# Editing a minibinder against chloramphenicol acetyltransferase

Chloramphenicol acetyltransferase is a bacterial enzyme that inactivates the antibiotic chloramphenicol. The target here was a sequence from Eubacterium.

Target sequence: MKRFIDLNNWDRAHLFRSYLGTDLPYIIIGADLDVTKLYRFTKQQHLSFYFSMIYAATKTADEIVNFRYRFQDGQPFEIPRNTAFATHMRKGSEMFHMVACDHYDSLKEFALKNHEKGEIPLPESGLDQLKGRDDIINYSCIPWISYNHFFRTISKCGIDCNPKISMGKFKKEQDRILLPFSVQVHHGLMDGYHVGKYYNLLEEYLQSENWN

The site combined a helical stretch (H14, R17, S18), a hydrophobic patch (L20, F71, I159), a short loop (D73, G74) and the lysines K131 and K156. A 94-residue minibinder lay across it, using its helices 1 and 2.

Starting binder: SRLIREALAAARETVYRGQKAQFAVLAALYKLYMLNDALYASGKISKGEYKRRKGKLNKIEKRSQKKLAKFSKAMRKIEDAFEELARIEAALAN

Predicted starting complex, target first:
Amino acid sequence: MKRFIDLNNWDRAHLFRSYLGTDLPYIIIGADLDVTKLYRFTKQQHLSFYFSMIYAATKTADEIVNFRYRFQDGQPFEIPRNTAFATHMRKGSEMFHMVACDHYDSLKEFALKNHEKGEIPLPESGLDQLKGRDDIINYSCIPWISYNHFFRTISKCGIDCNPKISMGKFKKEQDRILLPFSVQVHHGLMDGYHVGKYYNLLEEYLQSENWN
Amino acid sequence: SRLIREALAAARETVYRGQKAQFAVLAALYKLYMLNDALYASGKISKGEYKRRKGKLNKIEKRSQKKLAKFSKAMRKIEDAFEELARIEAALAN
């Protein structure tokens, strides 16, 4: 359901074109998020925090059109929604695989069912599901490091335009649990303003406690 | 299998260089589009001349995008070939 954007009538057309020639046209903006309320909720409800956070992050991205912009062969388009692709390490394994998350209208269903999906050993084709996809957000977690900076690999520099979101090891400060959280995006599709709006909306959702 | 893998890698590099060249073409167009807009906004060219120039830029852009689509198709065939080679190698190792 791609909706191609007419470059002759798009207010970002000049910015988009200019960044196509940039050697490394990506921005990455990280911040610590106060996830205290969500973490406690997931423990109380016996939900995966990681997949709960992926739901929150993806839902917020869908609300901002720039996170739904992509391009193919120099032609920009809009997708109707993002699909989360998450790296996941099964219990007892040192190997990760990709989980293509199914869509659910509630945080609880999303977190429960996608965590269960990730624990099934049969899907050897997690990477196959990523092939040719231009409608995803690529999630990764480094739960061992409270990182300050984390730049994700880019397979085709300047062409790869799926957003990449990363999470780190919690920082605990008295009554708060802070999550290192990073957004890496193609600069032709958005600016620091849009990433700032994303962080504001995400924090508002995380503090709302209105999770279903 | 080594010679096949080396040929595929060389083809991949050639296609990637072609893609980057076309992105450079598309990036250069932004300055020409901006100049055309500025000339019209300042009254230095007519609306007809503005549209004529924009049409020429659109044609260059569309041709570059078509070349990119051909490169993308070629890249997918190369990637498919790498995957098939890996499956054959895995089967022979068992």

All structures and binding outcomes below were computed, with no experimental measurement behind them. Each design was made from, and compared with, the best sequence so far, called the parent sequence. Edits always refer to binder residues.

## The target's helical stretch and I159

With Y30W+D37G+E61S present, the binder's hold on the target was predicted to loosen greatly. In the parent sequence, Y30 of helix 1 rested against the target's R17 and S18, D37 hydrogen-bonded to its H14, and E61 of helix 2 formed a salt bridge with its R17. The variant had no reliable pose. It had enlarged a ring and removed both acidic groups at once, so no single edit could be blamed.

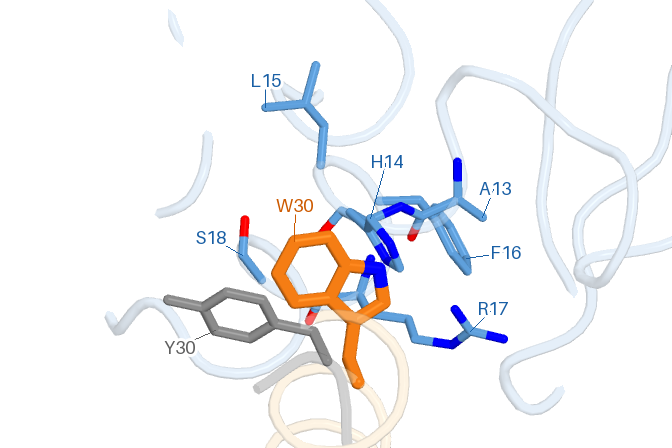
Y30W near target H14, R17 and S18, overlaid on the parent's pose, with the old side chain gray, the new one orange and target residues blue. Dashes in these pictures mark polar contacts in a single prediction; the text counts only contacts that most of the models share.

After Q19I, the predicted affinity was far lower. Q19, in helix 1, had lain against the target's I159, and with isoleucine the model could not place the binder with confidence. A hydrophobic partner might seem ideal for I159, but isoleucine branches close to the backbone and may have fitted less well than the longer, flexible glutamine.

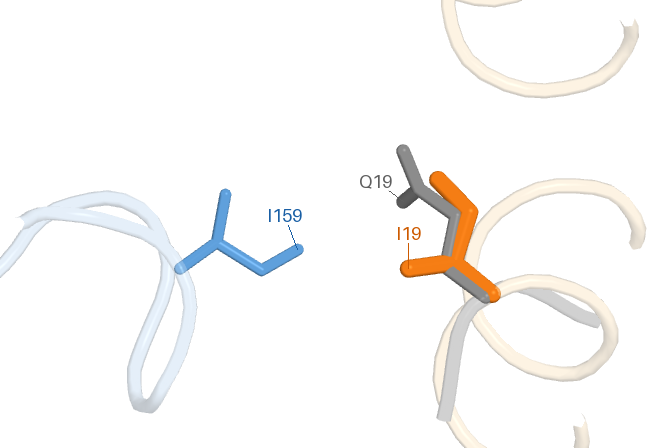
Q19I beside target I159, overlaid on the parent's pose.

## The D73–G74 loop

The Q65Y variant was expected to bind far less avidly than the parent sequence. From helix 2, Q65 had touched the target's G74 and Q75 and hydrogen-bonded to the G74 backbone. No dependable binding mode remained. A rigid tyrosine ring probably could not put a donor where the slender glutamine had put its amide.

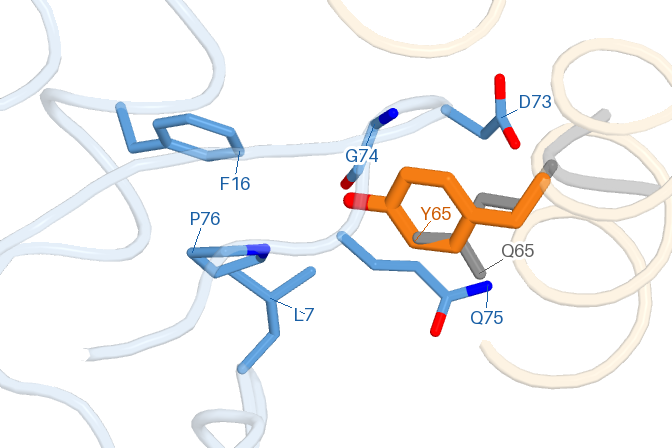
Q65Y near target D73, G74 and Q75, overlaid on the parent's pose.

For the S72R variant, the modelled interface bound much worse. S72, further along helix 2, had hydrogen-bonded to the target's D73. Arginine offered a complementary charge, yet the complex became uncertain, suggesting that the side chain was too long for a spot that serine reached with a short hydroxyl.

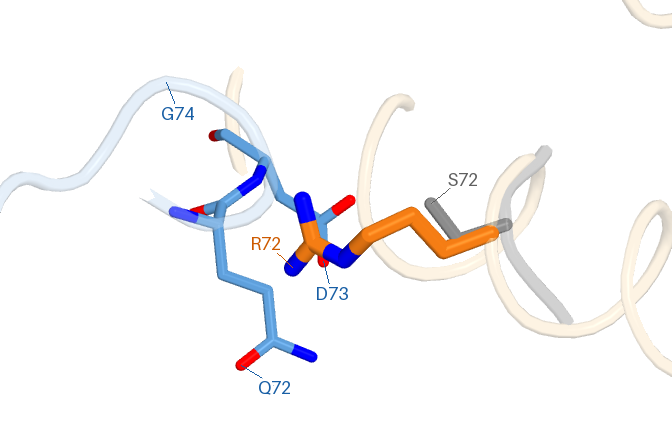
S72R near target Q72, D73 and G74, overlaid on the parent's pose.

## The hydrophobic patch and its surroundings

For the A11N+F23Y+A69S variant, the predicted strength of binding grew, and it became the parent sequence. Position 11 made no steady contact in either form, and position 69 only grazed the target's D73. In helix 1, Y23 kept phenylalanine's packing on the target's L20, F71 and I159 and added a hydrogen bond to the G74 backbone. Elsewhere, binder Y16 met target C157, while binder E79 lost its salt bridge to target K156. The new hydroxyl was a plausible source of the gain, though this design did not isolate it.

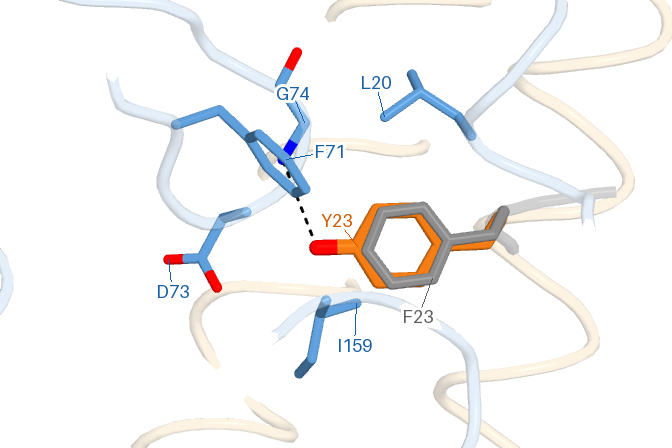
F23Y among target L20, F71, D73, G74 and I159.

With D37Q in place, the binder's computed hold loosened sharply, and the parent sequence was kept. D37 had hydrogen-bonded to the target's H14, whereas the variant found no convincing pose. Glutamine can also form hydrogen bonds, so aspartate's charge or shorter reach may have been what mattered.

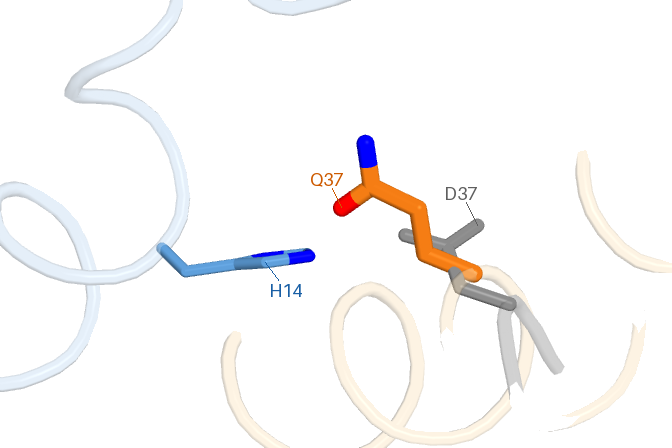
D37Q beside target H14, overlaid on the parent's pose.

After L26I+Y33L+S72D, the predicted affinity was about the same, and the edits were not kept. The binder, however, sat differently. Position 26 in helix 1 moved from the target's L20 to its I120, and position 33 lost its packing on the target's R17. D72 gave up serine's bond to target D73, instead forming a salt bridge with target K117 while lying near the like-charged D102. Repulsion from D73 may have encouraged the move. Because the pose changed, the tie did not show that these edits were harmless at the original site.

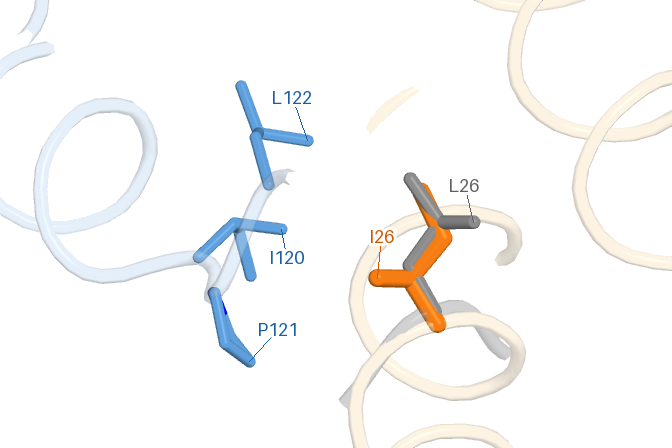
L26I near target I120, P121 and L122, with the old binder overlaid on the new pose.

The D37L+L68K variant was predicted to bind much less avidly than the parent sequence. Leucine could not keep D37's hydrogen bond to the target's H14, and lysine replaced the helix 2 leucine that had leaned on the target's D73. The model gave no trustworthy placement. This matched the earlier replacements of D37, but left the effect of L68K unknown.

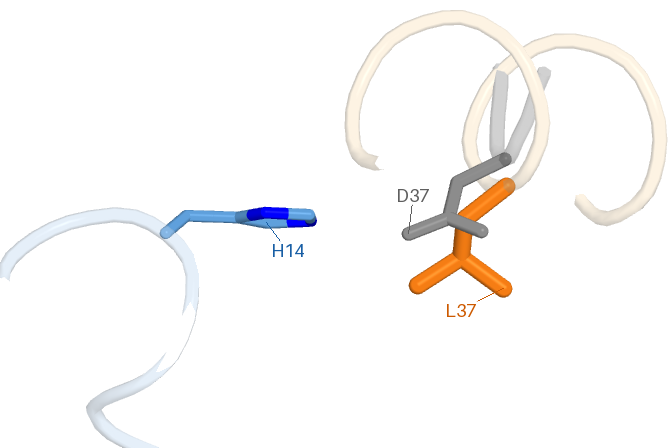
D37L beside target H14, overlaid on the parent's pose.

For the E13D+S69A variant, the interface was computed to bind better, and both edits were carried forward. Shortening position 13 in helix 1 removed a salt bridge to the target's K156, and the restored A69 skimmed the target's D73 as serine had. Binder Y23 gained packing on target D73 and G74, and binder A27 on target L20, while binder Y16 left target C157. The binder may have settled more closely around Y23, but neither edit's own contacts explained the gain.

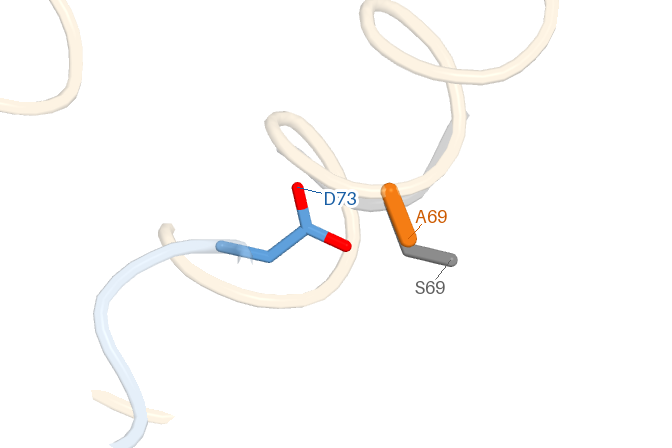
S69A beside target D73.

For the Y23F variant, the predicted strength of binding shrank greatly. Phenylalanine still covered the target's L20, F71 and I159, but lost tyrosine's packing on D73 and G74 and its hydrogen bonds to their backbone. Since only the hydroxyl had been removed, this design isolated its value: it apparently tied a ring seated on the hydrophobic patch to the neighbouring loop.

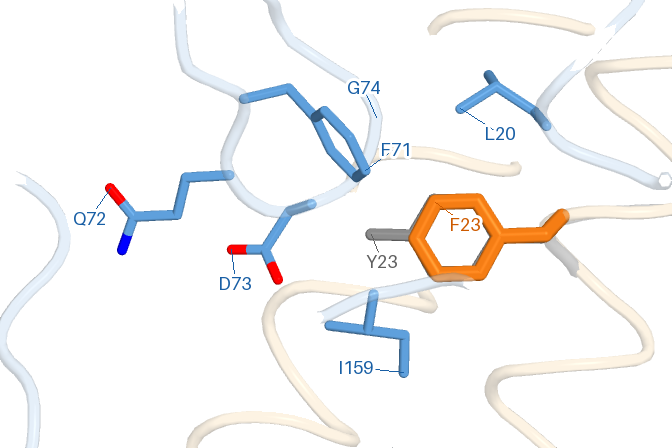
Y23F among target L20, F71, D73, G74 and I159.

## The flanks at R17 and K131

With E61T+A69S+D80E present, the binder's hold was expected to loosen. In helix 2, T61 lost the salt bridge to the target's R17, and E80, despite keeping its charge, lost the one to the target's K131. S69 again hardly reached target D73. Binder Y16 gained packing on target I159, while binder Y23 lost its packing on target D73. The broken ion pairs were a likely cause, though their shares could not be separated.

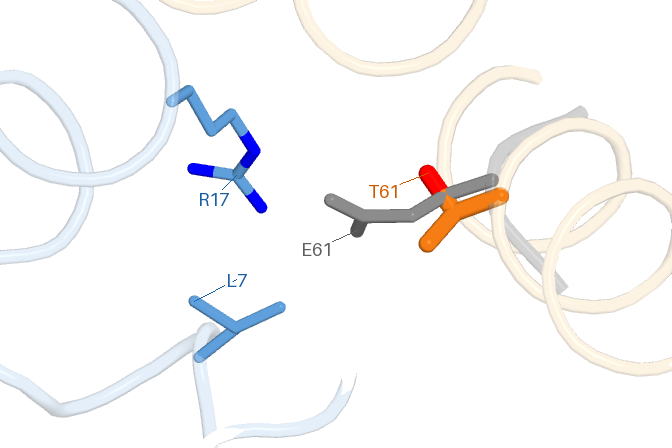
E61T near target L7 and R17.

After Y30G, the predicted affinity was higher, and this variant became the parent sequence. Tyrosine had packed against the target's R17 and S18, whereas glycine only brushed H14 and R17. Binder A27 also lost its contact with target L20, and binder N58 its hydrogen bond to target N8. The contacts did not account for the improvement, and glycine usually destabilizes helices. Possibly the large ring had crowded the target's helix.

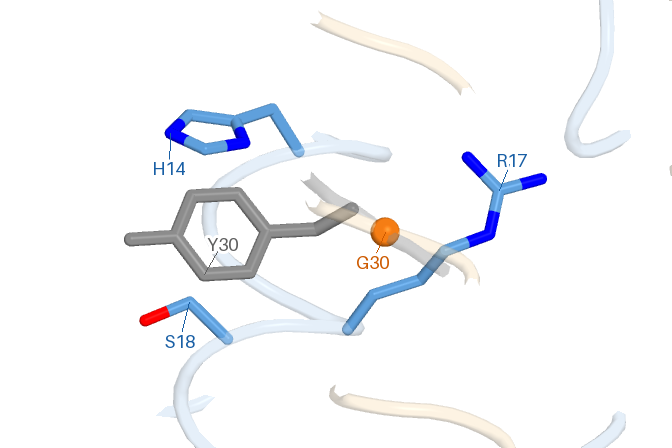
Y30G near target H14, R17 and S18.

## From the central patch to the charged edge

The Y23W variant was expected to bind less avidly than the parent sequence. Tryptophan packed on the target's L20, F71, D73, G74 and I159, but made none of tyrosine's backbone hydrogen bonds. Binder Y33 and N58 gained hydrogen bonds to target R17 and N8, while binder Y16, Q19 and L26 lost their contacts with target C157, I159 and L20, respectively. The larger ring seemed to displace its neighbours without replacing the hydroxyl.

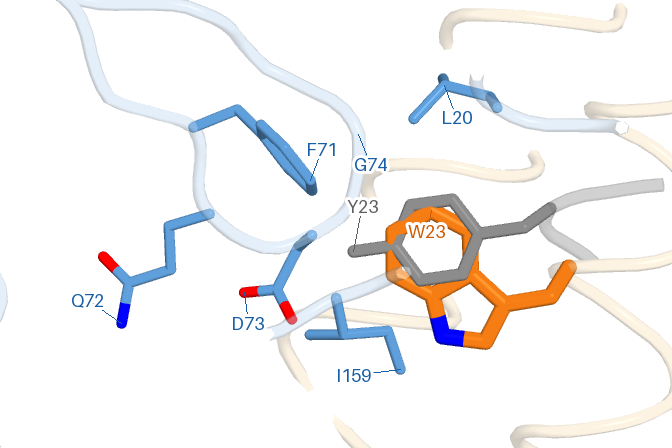
Y23W among target L20, F71, D73, G74 and I159.

For the V15S+Y23F variant, the modelled interface bound worse. Position 15 in helix 1 had no steady target contact before or after. F23 retained the target's L20 and I159 but lost F71, G74 and the backbone hydrogen bonds. Although V15S might have contributed, the result agreed with that of Y23F alone.

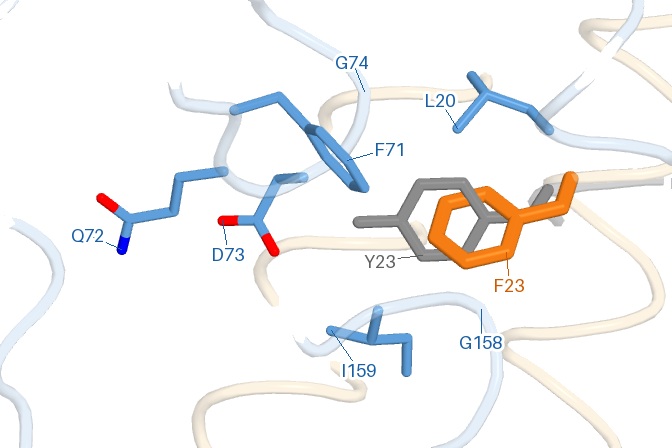
Y23F near target L20, F71, D73, G74 and I159.

For the E83R variant, the predicted strength of binding persisted about unchanged, and the parent sequence stayed. E83 in helix 2 had formed a salt bridge with the target's K131. Arginine lay against that lysine despite their like charges and paired with the target's D128 instead. With both charges on offer, this edge apparently allowed one ion pair to replace another.

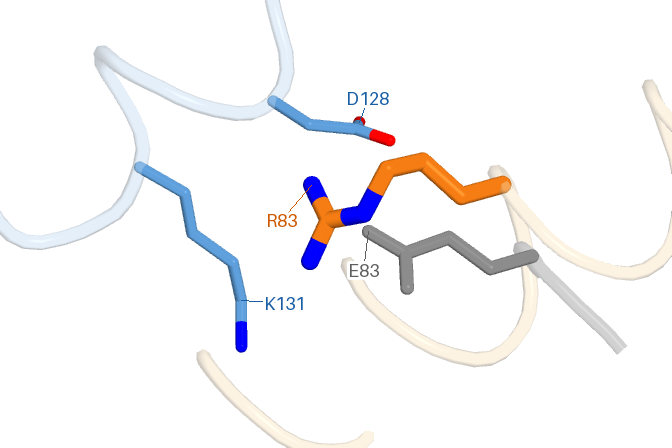
E83R near target D128 and K131.

## What this target wants from a binder

The best design carried A11N+E13D+F23Y+Y30G. It had a confidently modelled interface and was predicted to bind far better than the starting binder.

Final binder: SRLIREALAANRDTVYRGQKAQYAVLAALGKLYMLNDALYASGKISKGEYKRRKGKLNKIEKRSQKKLAKFSKAMRKIEDAFEELARIEAALAN

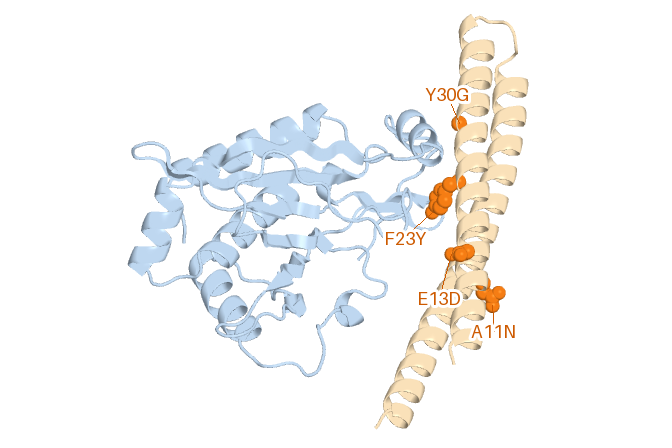
The whole final complex, with the target pale blue, the binder pale orange and the side chains that differ from the start as orange spheres.

Most clearly, the predictions favored tyrosine at binder position 23, with its ring on the target's L20, F71 and I159 and its hydroxyl at the D73–G74 backbone. Phenylalanine and tryptophan both fell short. Around it, they favored flexible glutamines at 19 and 65, against target I159 and G74, and a small serine at 72 for target D73. Position 30 did better as glycine than as tyrosine.

Binder E61, E79 and D80 paired with target R17, K156 and K131 in the final model, although none was edited alone. Position 83 accepted either charge. Every design that replaced D37 fared far worse in the predictions, so aspartate remained the safer choice, even though its bond to target H14 was absent from the final interface.

The predictions argued against branching at 19, bulk at 65 or 72, and any loss of the hydroxyl at 23. On the whole, they favored side chains sized to reach this target's polar groups over ones that simply added hydrophobic surface.